# Mutating an antibody Fv against a Bacillota molybdopterin oxidoreductase

The target is a molybdopterin oxidoreductase from Bacillota: MKELVCIICPRGCHLKISDNMNVSGNFCPRGAKYAIQELTDPKRTLTSTVKIDSKILRVCPVKSLYPIPKNKILEAMKFVNEIHLKAPIKIGEIVLKDLAGTGVPLVTTREIKE

The starting Fv, with each chain numbered sequentially: VH: EVQLVQSGAEVKKPGASVKVSCKASGYTFTEFFFYWVRQAPGQGLEWIGEILQAIGYINFNEKFKSRATLTVDTSTSTAYLELSSLRSEDTAVYYCARRGLPGYWGQGTLVTVSS VL: DIQMTQSPSSLSASVGDRVTITCKASQNIRYNVAWFQQKPGKAPKGLIYSASLKSSGVPSRFSGSGSGTDFTLTISSLQPEDFATYYCQQYSSTPDTFGQGTKVEIK

Here is the predicted structure of the unmutated complex.
Amino acid sequence: MKELVCIICPRGCHLKISDNMNVSGNFCPRGAKYAIQELTDPKRTLTSTVKIDSKILRVCPVKSLYPIPKNKILEAMKFVNEIHLKAPIKIGEIVLKDLAGTGVPLVTTREIKE
Amino acid sequence: EVQLVQSGAEVKKPGASVKVSCKASGYTFTEFFFYWVRQAPGQGLEWIGEILQAIGYINFNEKFKSRATLTVDTSTSTAYLELSSLRSEDTAVYYCARRGLPGYWGQGTLVTVSS
Amino acid sequence: DIQMTQSPSSLSASVGDRVTITCKASQNIRYNVAWFQQKPGKAPKGLIYSASLKSSGVPSRFSGSGSGTDFTLTISSLQPEDFATYYCQQYSSTPDTFGQGTKVEIK
């Protein structure tokens, strides 16, 4: 019997997962789906900062547009760490079209005008 | 599993339009870049354009911008390339593809433009 | 547009040979390079992404390297099934562009 806390909504349901992957303790179907996903194919949004040439900031915050496989995060960071931007940049600007082969873009989360 | 299945071969006359479909399965296709490439007989690969539907991003090779349209139908998970004002130089195999690993490509659609 | 220049345009090699194909970008594209294999009458097949990341199911004899402007695809021990045309593609800036291709023939 494995246990975890659902993070899908503020309820924070205490989930129990049997050895045959039956889920209990969830309030809604999304909690059961979350439990299965977390045990079989966990995904996380990559968030980081990259270097930028600008008048006001030395780094620019970035994120993966969607969650990527958890086991790809460390490898993806190797590519993210090589990025060097130059102002101006817009919020949501695509910095990489394909983050480390995941098919997911890396985007900026802040505008930096100068 | 991810699959991209394209519509069948087309024969068109100069000046006509063609609309090639690409049906996707096995992933949330509106959340990834989806792009089109063509290959004329005996030639290399030429990128036409791309769409990322979830954020409304569409971009084209300038060569095609005035004649090409990229659309999606989210209810059927199908992407479309429409190319108008066809010329004989547009005779090619047209491919759809998704960015990422593993690289997924459709089987190709032969479009022949002849009088 | 970023120009991708492949070298050589064709080559002929024996089974077991080490084959190296190069691709040079007209400007810095960091790691934003993919390599494709295309057999006659077939769609291209993705081999390498991000200059060095191997697609699933691709044999260990294939590898990619490079960054910035100079990129290499290597086949460490050529096999008969490796007869194909190979393309590099940059996806750093729009439009994506492909190298002109390298035809590999097995003696």

All structures and binding outcomes here come from computation, and none has been measured.

## Design 1: heavy Phe32→Ser

Heavy Phe32, in CDR-H1, rests against target Gly103. If the binder is given serine here, it is predicted to bind the target better.

Ser32 makes no lasting contact, but packing appears elsewhere: heavy Leu52 on target Pro105, light Arg30 on target Glu82 and light Tyr91 on target Asp98. Removing the ring may let both chains settle closer. This design becomes the parent sequence.

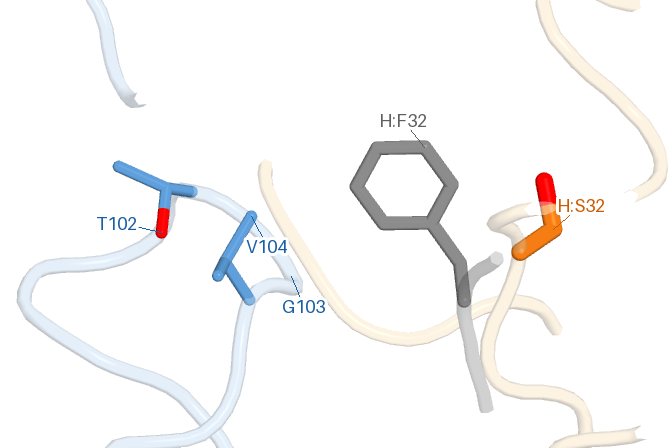
Heavy Phe32→Ser beside target Thr102, Gly103 and Val104, with the old side chain gray, the new one orange and target residues blue. Throughout, dashed lines are the polar contacts of just the one model drawn; the text follows the consensus of the predictions, so the two can differ.

## Design 2: heavy Leu101→Ser

In CDR-H3, heavy Leu101 lies against target Gly101, and their backbones share a hydrogen bond. Set against the parent sequence, the serine variant is predicted to bind about the same.

Serine keeps both interactions, and light Tyr49 now also packs against target Gly101. The main chain probably does the work at this position. The parent sequence stays as it is.

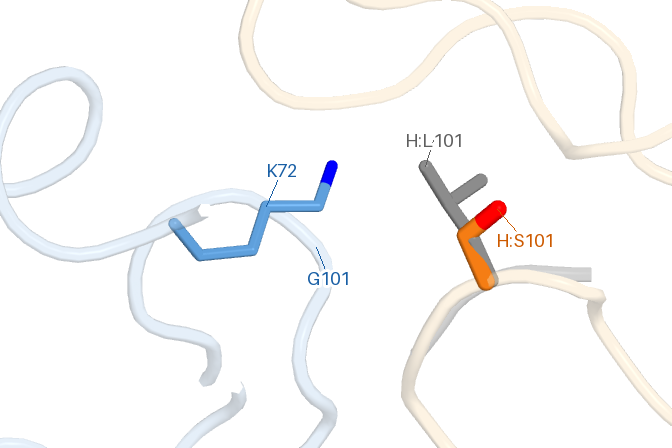
Heavy Leu101→Ser with target Lys72 and Gly101.

## Design 3: heavy Glu31→Ile, Ile55→Trp, Tyr57→Phe; light Asp96→Trp

Heavy Glu31, Ile55 and Tyr57 touch target Tyr66, Leu65 and Ile94 respectively, while light Asp96 forms a salt bridge with target Lys97. Together, these mutations seem to hurt predicted binding badly.

The variant cannot be placed reliably on the target, so there are no new contacts to read. Replacing a lysine's charge partner with tryptophan is a plausible cost, but no mutation can be singled out.

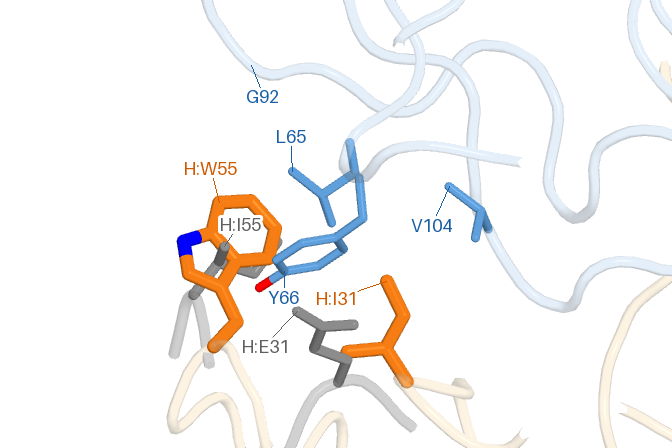
Heavy Ile55→Trp and Glu31→Ile with target Leu65, Tyr66, Gly92 and Val104.

## Design 4: heavy Phe33→Pro, Tyr57→His; light Tyr49→Asp, Ser50→Arg

Heavy Phe33 covers target Ile94, Lys97 and Pro105, with heavy Tyr57 also on Ile94. Light Tyr49, a framework residue, grazes target Asp98 and Gly101, and light Ser50 meets target Phe79. Given these mutations, the binder is expected to bind far worse.

The Fv adopts a different pose. Heavy Pro33 and light Asp49 find no stable partner, heavy His57 lies on target Ile91, and light Arg50 only brushes target Ile94. Lost aromatic packing may contribute, though the individual effects cannot be separated.

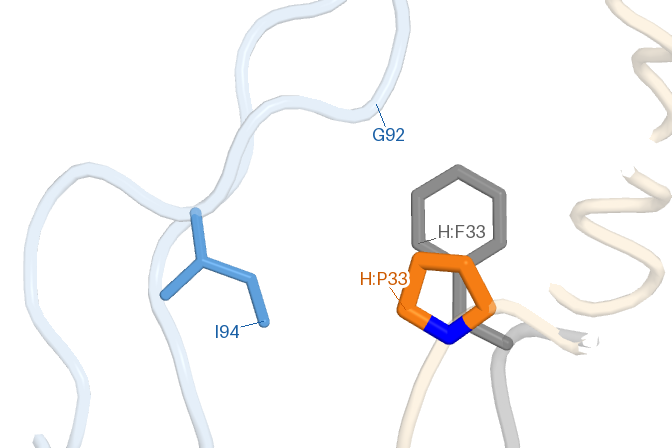
Heavy Phe33→Pro near target Gly92 and Ile94, with the parent laid onto the variant's pose.

## Design 5: heavy Gly100→Pro; light Tyr31→Val, Leu53→Met, Ser93→Leu

The backbone of heavy Gly100 hydrogen-bonds to target Asp98. Light Tyr31 touches target Phe79 and Glu82, light Leu53 sits against target Glu75, Phe79 and Ala100, and light Ser93 skims target Lys97. Compared with the parent sequence, this variant is predicted to bind far more weakly.

Heavy Pro100 moves onto target Thr102 and Gly103. Light Val31 retains target Phe79, light Met53 just reaches target Lys72, and light Leu93 has no steady partner. Heavy Leu52, heavy Arg99 and light Ser50 also lose packing. Proline lacks an amide hydrogen and restricts the backbone, which could matter, but the light mutations may share the blame.

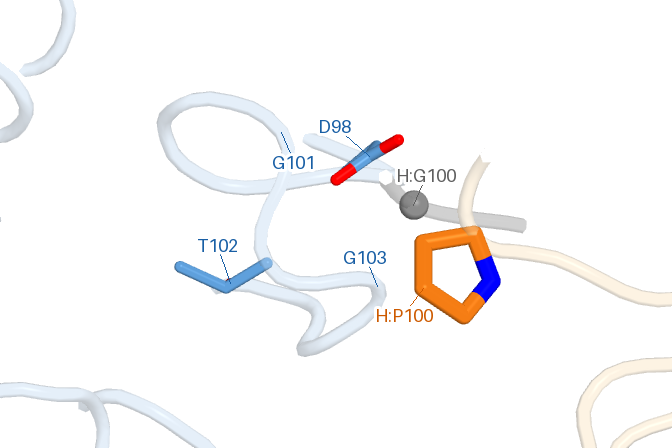
Heavy Gly100→Pro with target Asp98, Gly101, Thr102 and Gly103.

## Design 6: heavy Gly100→Thr

Here heavy Gly100, with its backbone bond to target Asp98, changes alone. The mutation to threonine seems to hurt modelled binding severely.

Thr100 leans on target Gly103 instead. Light Tyr31 gains a hydrogen bond to the backbone of target Phe79, but light Tyr91 leaves target Asp98 and light Thr94 loses its bond to target Lys97. There is probably too little room for a side chain here without shifting the neighboring loops.

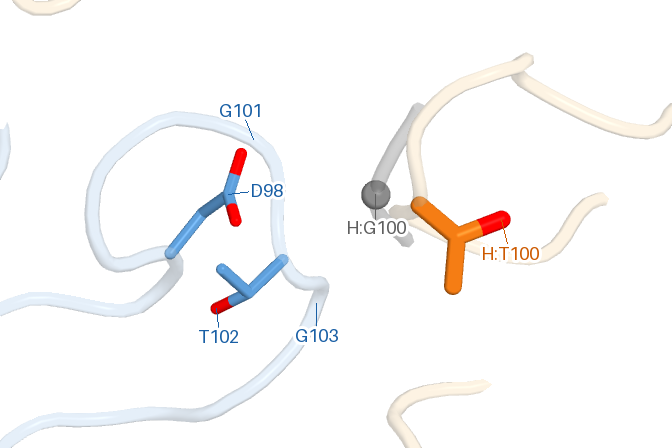
Heavy Gly100→Thr with target Asp98, Gly101, Thr102 and Gly103.

## Design 7: heavy Tyr57→Met, Arg99→Trp; light Leu53→Thr, Thr94→Trp

Heavy Tyr57 touches target Ile94, and light Leu53 meets target Glu75, Phe79 and Ala100. Heavy Arg99 lies against target Lys97 despite their like charges, and light Thr94 hydrogen-bonds to the same lysine. With these mutations, the binder is predicted to bind much worse.

No trustworthy pose emerges. Tryptophans may crowd the space around target Lys97, but without contacts that remains a guess.

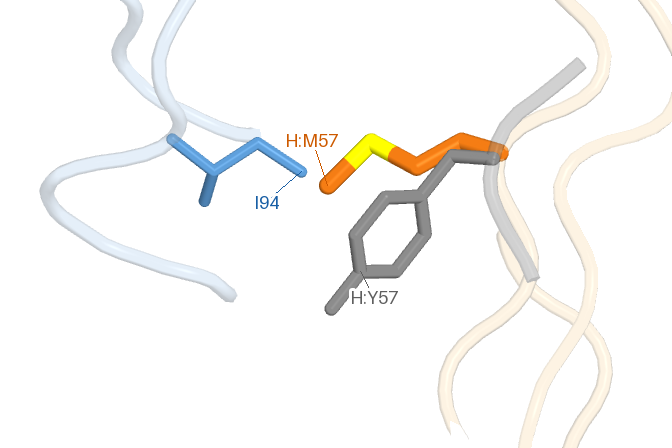
Heavy Tyr57→Met near target Ile94, with the variant laid onto the parent's pose.

## Design 8: light Thr94→Gln

Light Thr94, in CDR-L3, is a hydrogen-bond partner of target Lys97. Against the parent sequence, the glutamine variant is expected to bind far more weakly.

Gln94 hardly touches the lysine. Target Asp98 loses its contacts with heavy Gly100 and light Tyr91, and heavy Leu52 leaves target Pro105. Glutamine can accept a hydrogen bond, but it is probably too long to do so from this position.

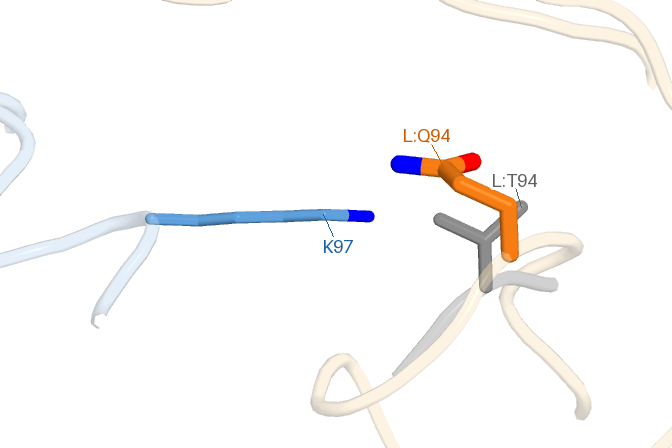
Light Thr94→Gln with target Lys97.

## Design 9: heavy Gly100→Phe

This mutation puts an aromatic ring on heavy Gly100, whose main chain bonds to target Asp98. The change seems to do great harm to predicted binding.

Phe100 packs against target Asp98 and Gly101, but heavy Glu50 and Arg99 stop packing on target Lys97, as does heavy Leu52 on target Pro105. As with threonine, the added bulk appears to buy local contact at the expense of the wider fit.

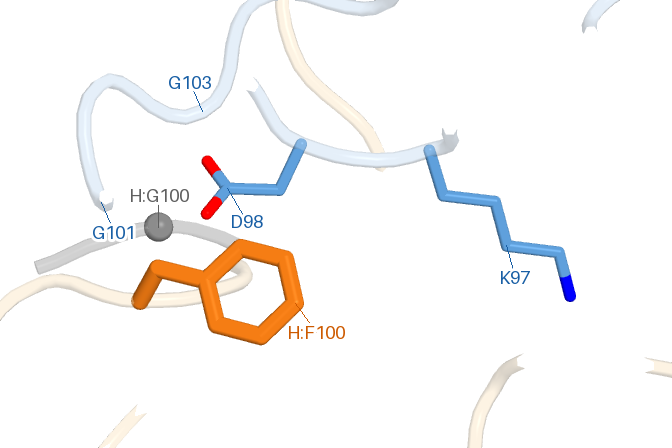
Heavy Gly100→Phe near target Lys97, Asp98, Gly101 and Gly103, with the parent laid onto the variant's pose.

## Design 10: heavy Arg99→Ile

Heavy Arg99, in CDR-H3, packs against target Lys97, bringing positive charges close together. If the binder is given isoleucine instead, it is expected to bind far worse.

Ile99 makes only glancing contact with target Lys97, Asp98 and Gly103. Heavy Ser32 gains a hydrogen bond to the backbone of target Gly103, but heavy Gly100 loses its bond, and heavy Leu52 and light Arg30 lose their packing. Arginine's long, flexible side chain may be worth more than the repulsion costs.

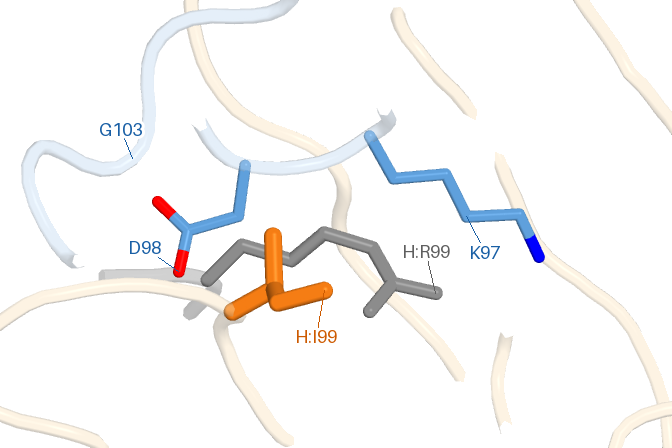
Heavy Arg99→Ile with target Lys97, Asp98 and Gly103.

## Design 11: heavy Glu31→Ala

In CDR-H1, heavy Glu31 lies against target Tyr66. Relative to the parent sequence, the alanine variant is predicted to bind more weakly.

Alanine still touches the tyrosine, so the local contact does not explain the result. Heavy Gly100 and light Tyr91 lose their contacts with target Asp98, which suggests a change in how the Fv sits.

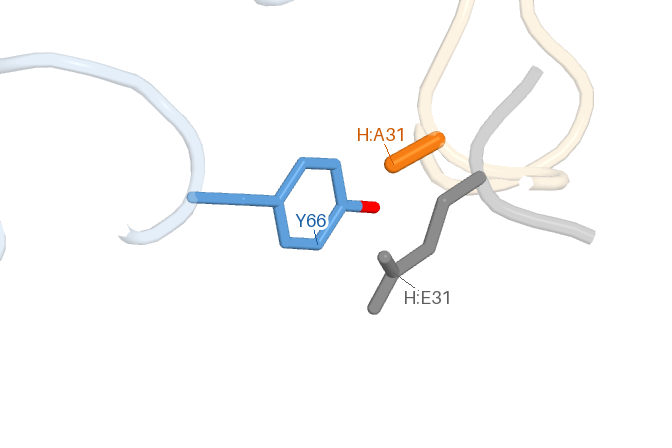
Heavy Glu31→Ala with target Tyr66.

## Design 12: light Tyr31→Ser

Light Tyr31, in CDR-L1, rests on the target's helical residues Phe79 and Glu82. The mutation to serine seems to help predicted binding.

Ser31 keeps the contact with target Phe79 and hydrogen-bonds to target Glu82 through both backbone and side chain. A small hydroxyl residue probably lets the carboxylate approach the loop more closely than the ring does. This design becomes the parent sequence.

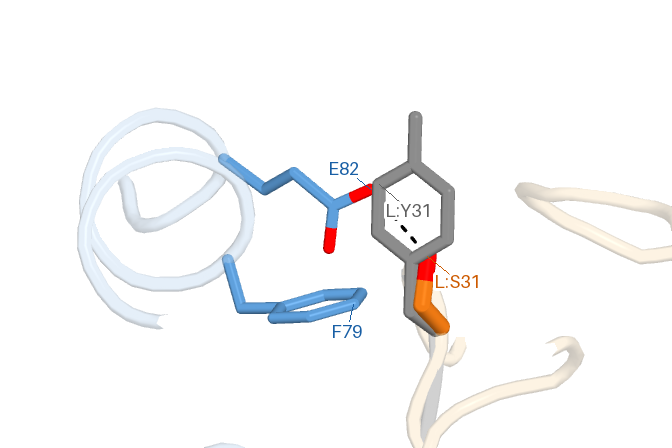
Light Tyr31→Ser with target Phe79 and Glu82.

## Design 13: heavy Leu101→Ser; light Arg30→Tyr, Val33→Leu, Thr94→Ser

Heavy Leu101 pairs backbones with target Gly101. Light Arg30 lies on target Glu82 and Ile83 and bonds to the backbone of target Val95. Light Val33 makes no lasting contact with the target, and light Thr94 bonds to target Lys97. Given these mutations, the binder is predicted to bind better.

Both new serines preserve their predecessors' interactions, and light Leu33 stays clear of the target. Light Tyr30 keeps the arginine's packing but bonds to the backbone of target His84. Heavy Ser32 now touches and hydrogen-bonds to target Gly103, and heavy Ala54 meets target Tyr66. Heavy Arg99 moves off target Lys97, while heavy Gly100 loses its bond to target Asp98, so that bond appears dispensable.

The added contacts and eased repulsion may explain the gain, but no single mutation can claim it; heavy Leu101→Ser alone is neutral in design 2. All four pass into the parent sequence.

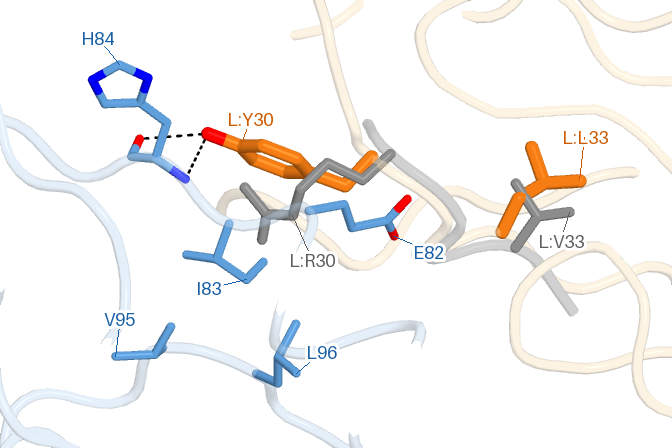
Light Arg30→Tyr and Val33→Leu with target Glu82, Ile83, His84, Val95 and Leu96.

## Design 14: light Ser31→Thr, Tyr49→Phe, Ser50→His, Asp96→Glu

Light Ser31 bonds to target Glu82 and, like light Ser50, touches target Phe79. Light Tyr49 covers target Ala100 and Gly101, and light Asp96 pairs with target Lys97. Beside the parent sequence, this variant is predicted to bind far more weakly.

Light Phe49 keeps its packing, light Glu96 keeps the salt bridge, and light His50 touches target Phe79 and Ala100 while bonding to the backbone of target Asp98 and Ala100. However, light Thr31 loses the bonds to target Glu82, light Tyr91 comes off target Lys97, and heavy Arg99 nears that lysine again. Slightly larger side chains may upset a close fit, though which matters most is unresolved.

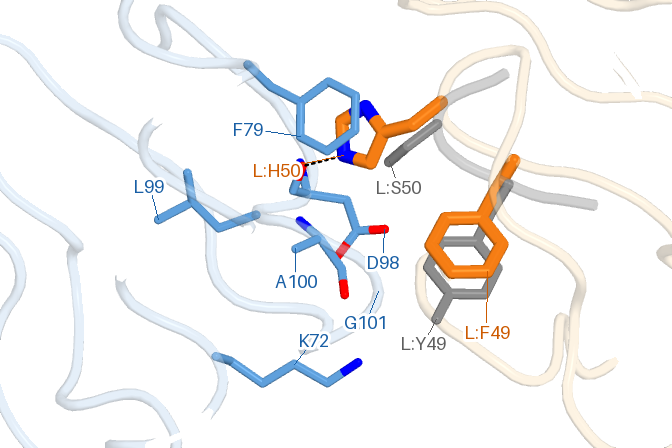
Light Ser50→His and Tyr49→Phe with target Lys72, Phe79 and Asp98 through Gly101.

## Design 15: light Ser55→Ala

Light Ser55, in CDR-L2, has no persistent contact with the target. The mutation to alanine seems to do essentially nothing to predicted binding.

Alanine finds no partner either, so the hydroxyl probably matters little to the interface. The parent sequence is retained.

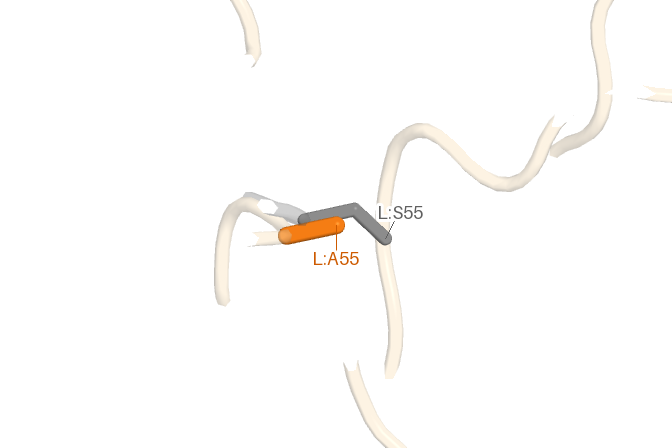
Light Ser55→Ala, with no target residue close enough to draw.

## The final sequence and what the target wants

The best sequence is that of design 13: VH: EVQLVQSGAEVKKPGASVKVSCKASGYTFTESFFYWVRQAPGQGLEWIGEILQAIGYINFNEKFKSRATLTVDTSTSTAYLELSSLRSEDTAVYYCARRGSPGYWGQGTLVTVSS VL: DIQMTQSPSSLSASVGDRVTITCKASQNIYSNLAWFQQKPGKAPKGLIYSASLKSSGVPSRFSGSGSGTDFTLTISSLQPEDFATYYCQQYSSSPDTFGQGTKVEIK

It carries heavy Phe32→Ser and Leu101→Ser with light Arg30→Tyr, Tyr31→Ser, Val33→Leu and Thr94→Ser. It is predicted to bind far better than the starting Fv, and its interface is modelled with confidence.

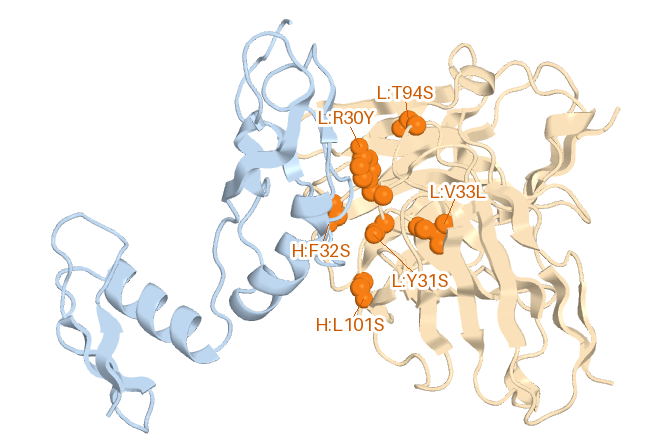
The whole final complex, with the target pale blue, the binder pale orange and side chains that differ from the start as orange spheres.

The predictions favor a snug, acidic site for target Lys97: salt bridges from heavy Glu50 and light Asp96, aromatic packing from heavy Phe33 and light Tyr91, and a short hydroxyl side chain at light 94. Along the target's helical surface, they favor serine at light 31 to hydrogen-bond with target Glu82, with light Tyr30 alongside and light Ser50 and Leu53 against target Phe79.

The target loop from Asp98 to Gly103 appears to suit small residues and backbone contacts. That means serine at heavy 32 and glycine at heavy 100, while heavy 101 accepts serine or leucine. Heavy Arg99, which ends up against target Asp98, is worth keeping, as is heavy Glu31 on target Tyr66. Heavy Ala54 and Ile55 add nonpolar packing on target Tyr66 and Leu65.

The predictions argue against adding a side chain at heavy 100, lengthening light 94, or trading heavy Arg99 for a hydrophobic residue to remove its charge. They also disfavor the combinations that put larger residues at the positions holding target Lys97.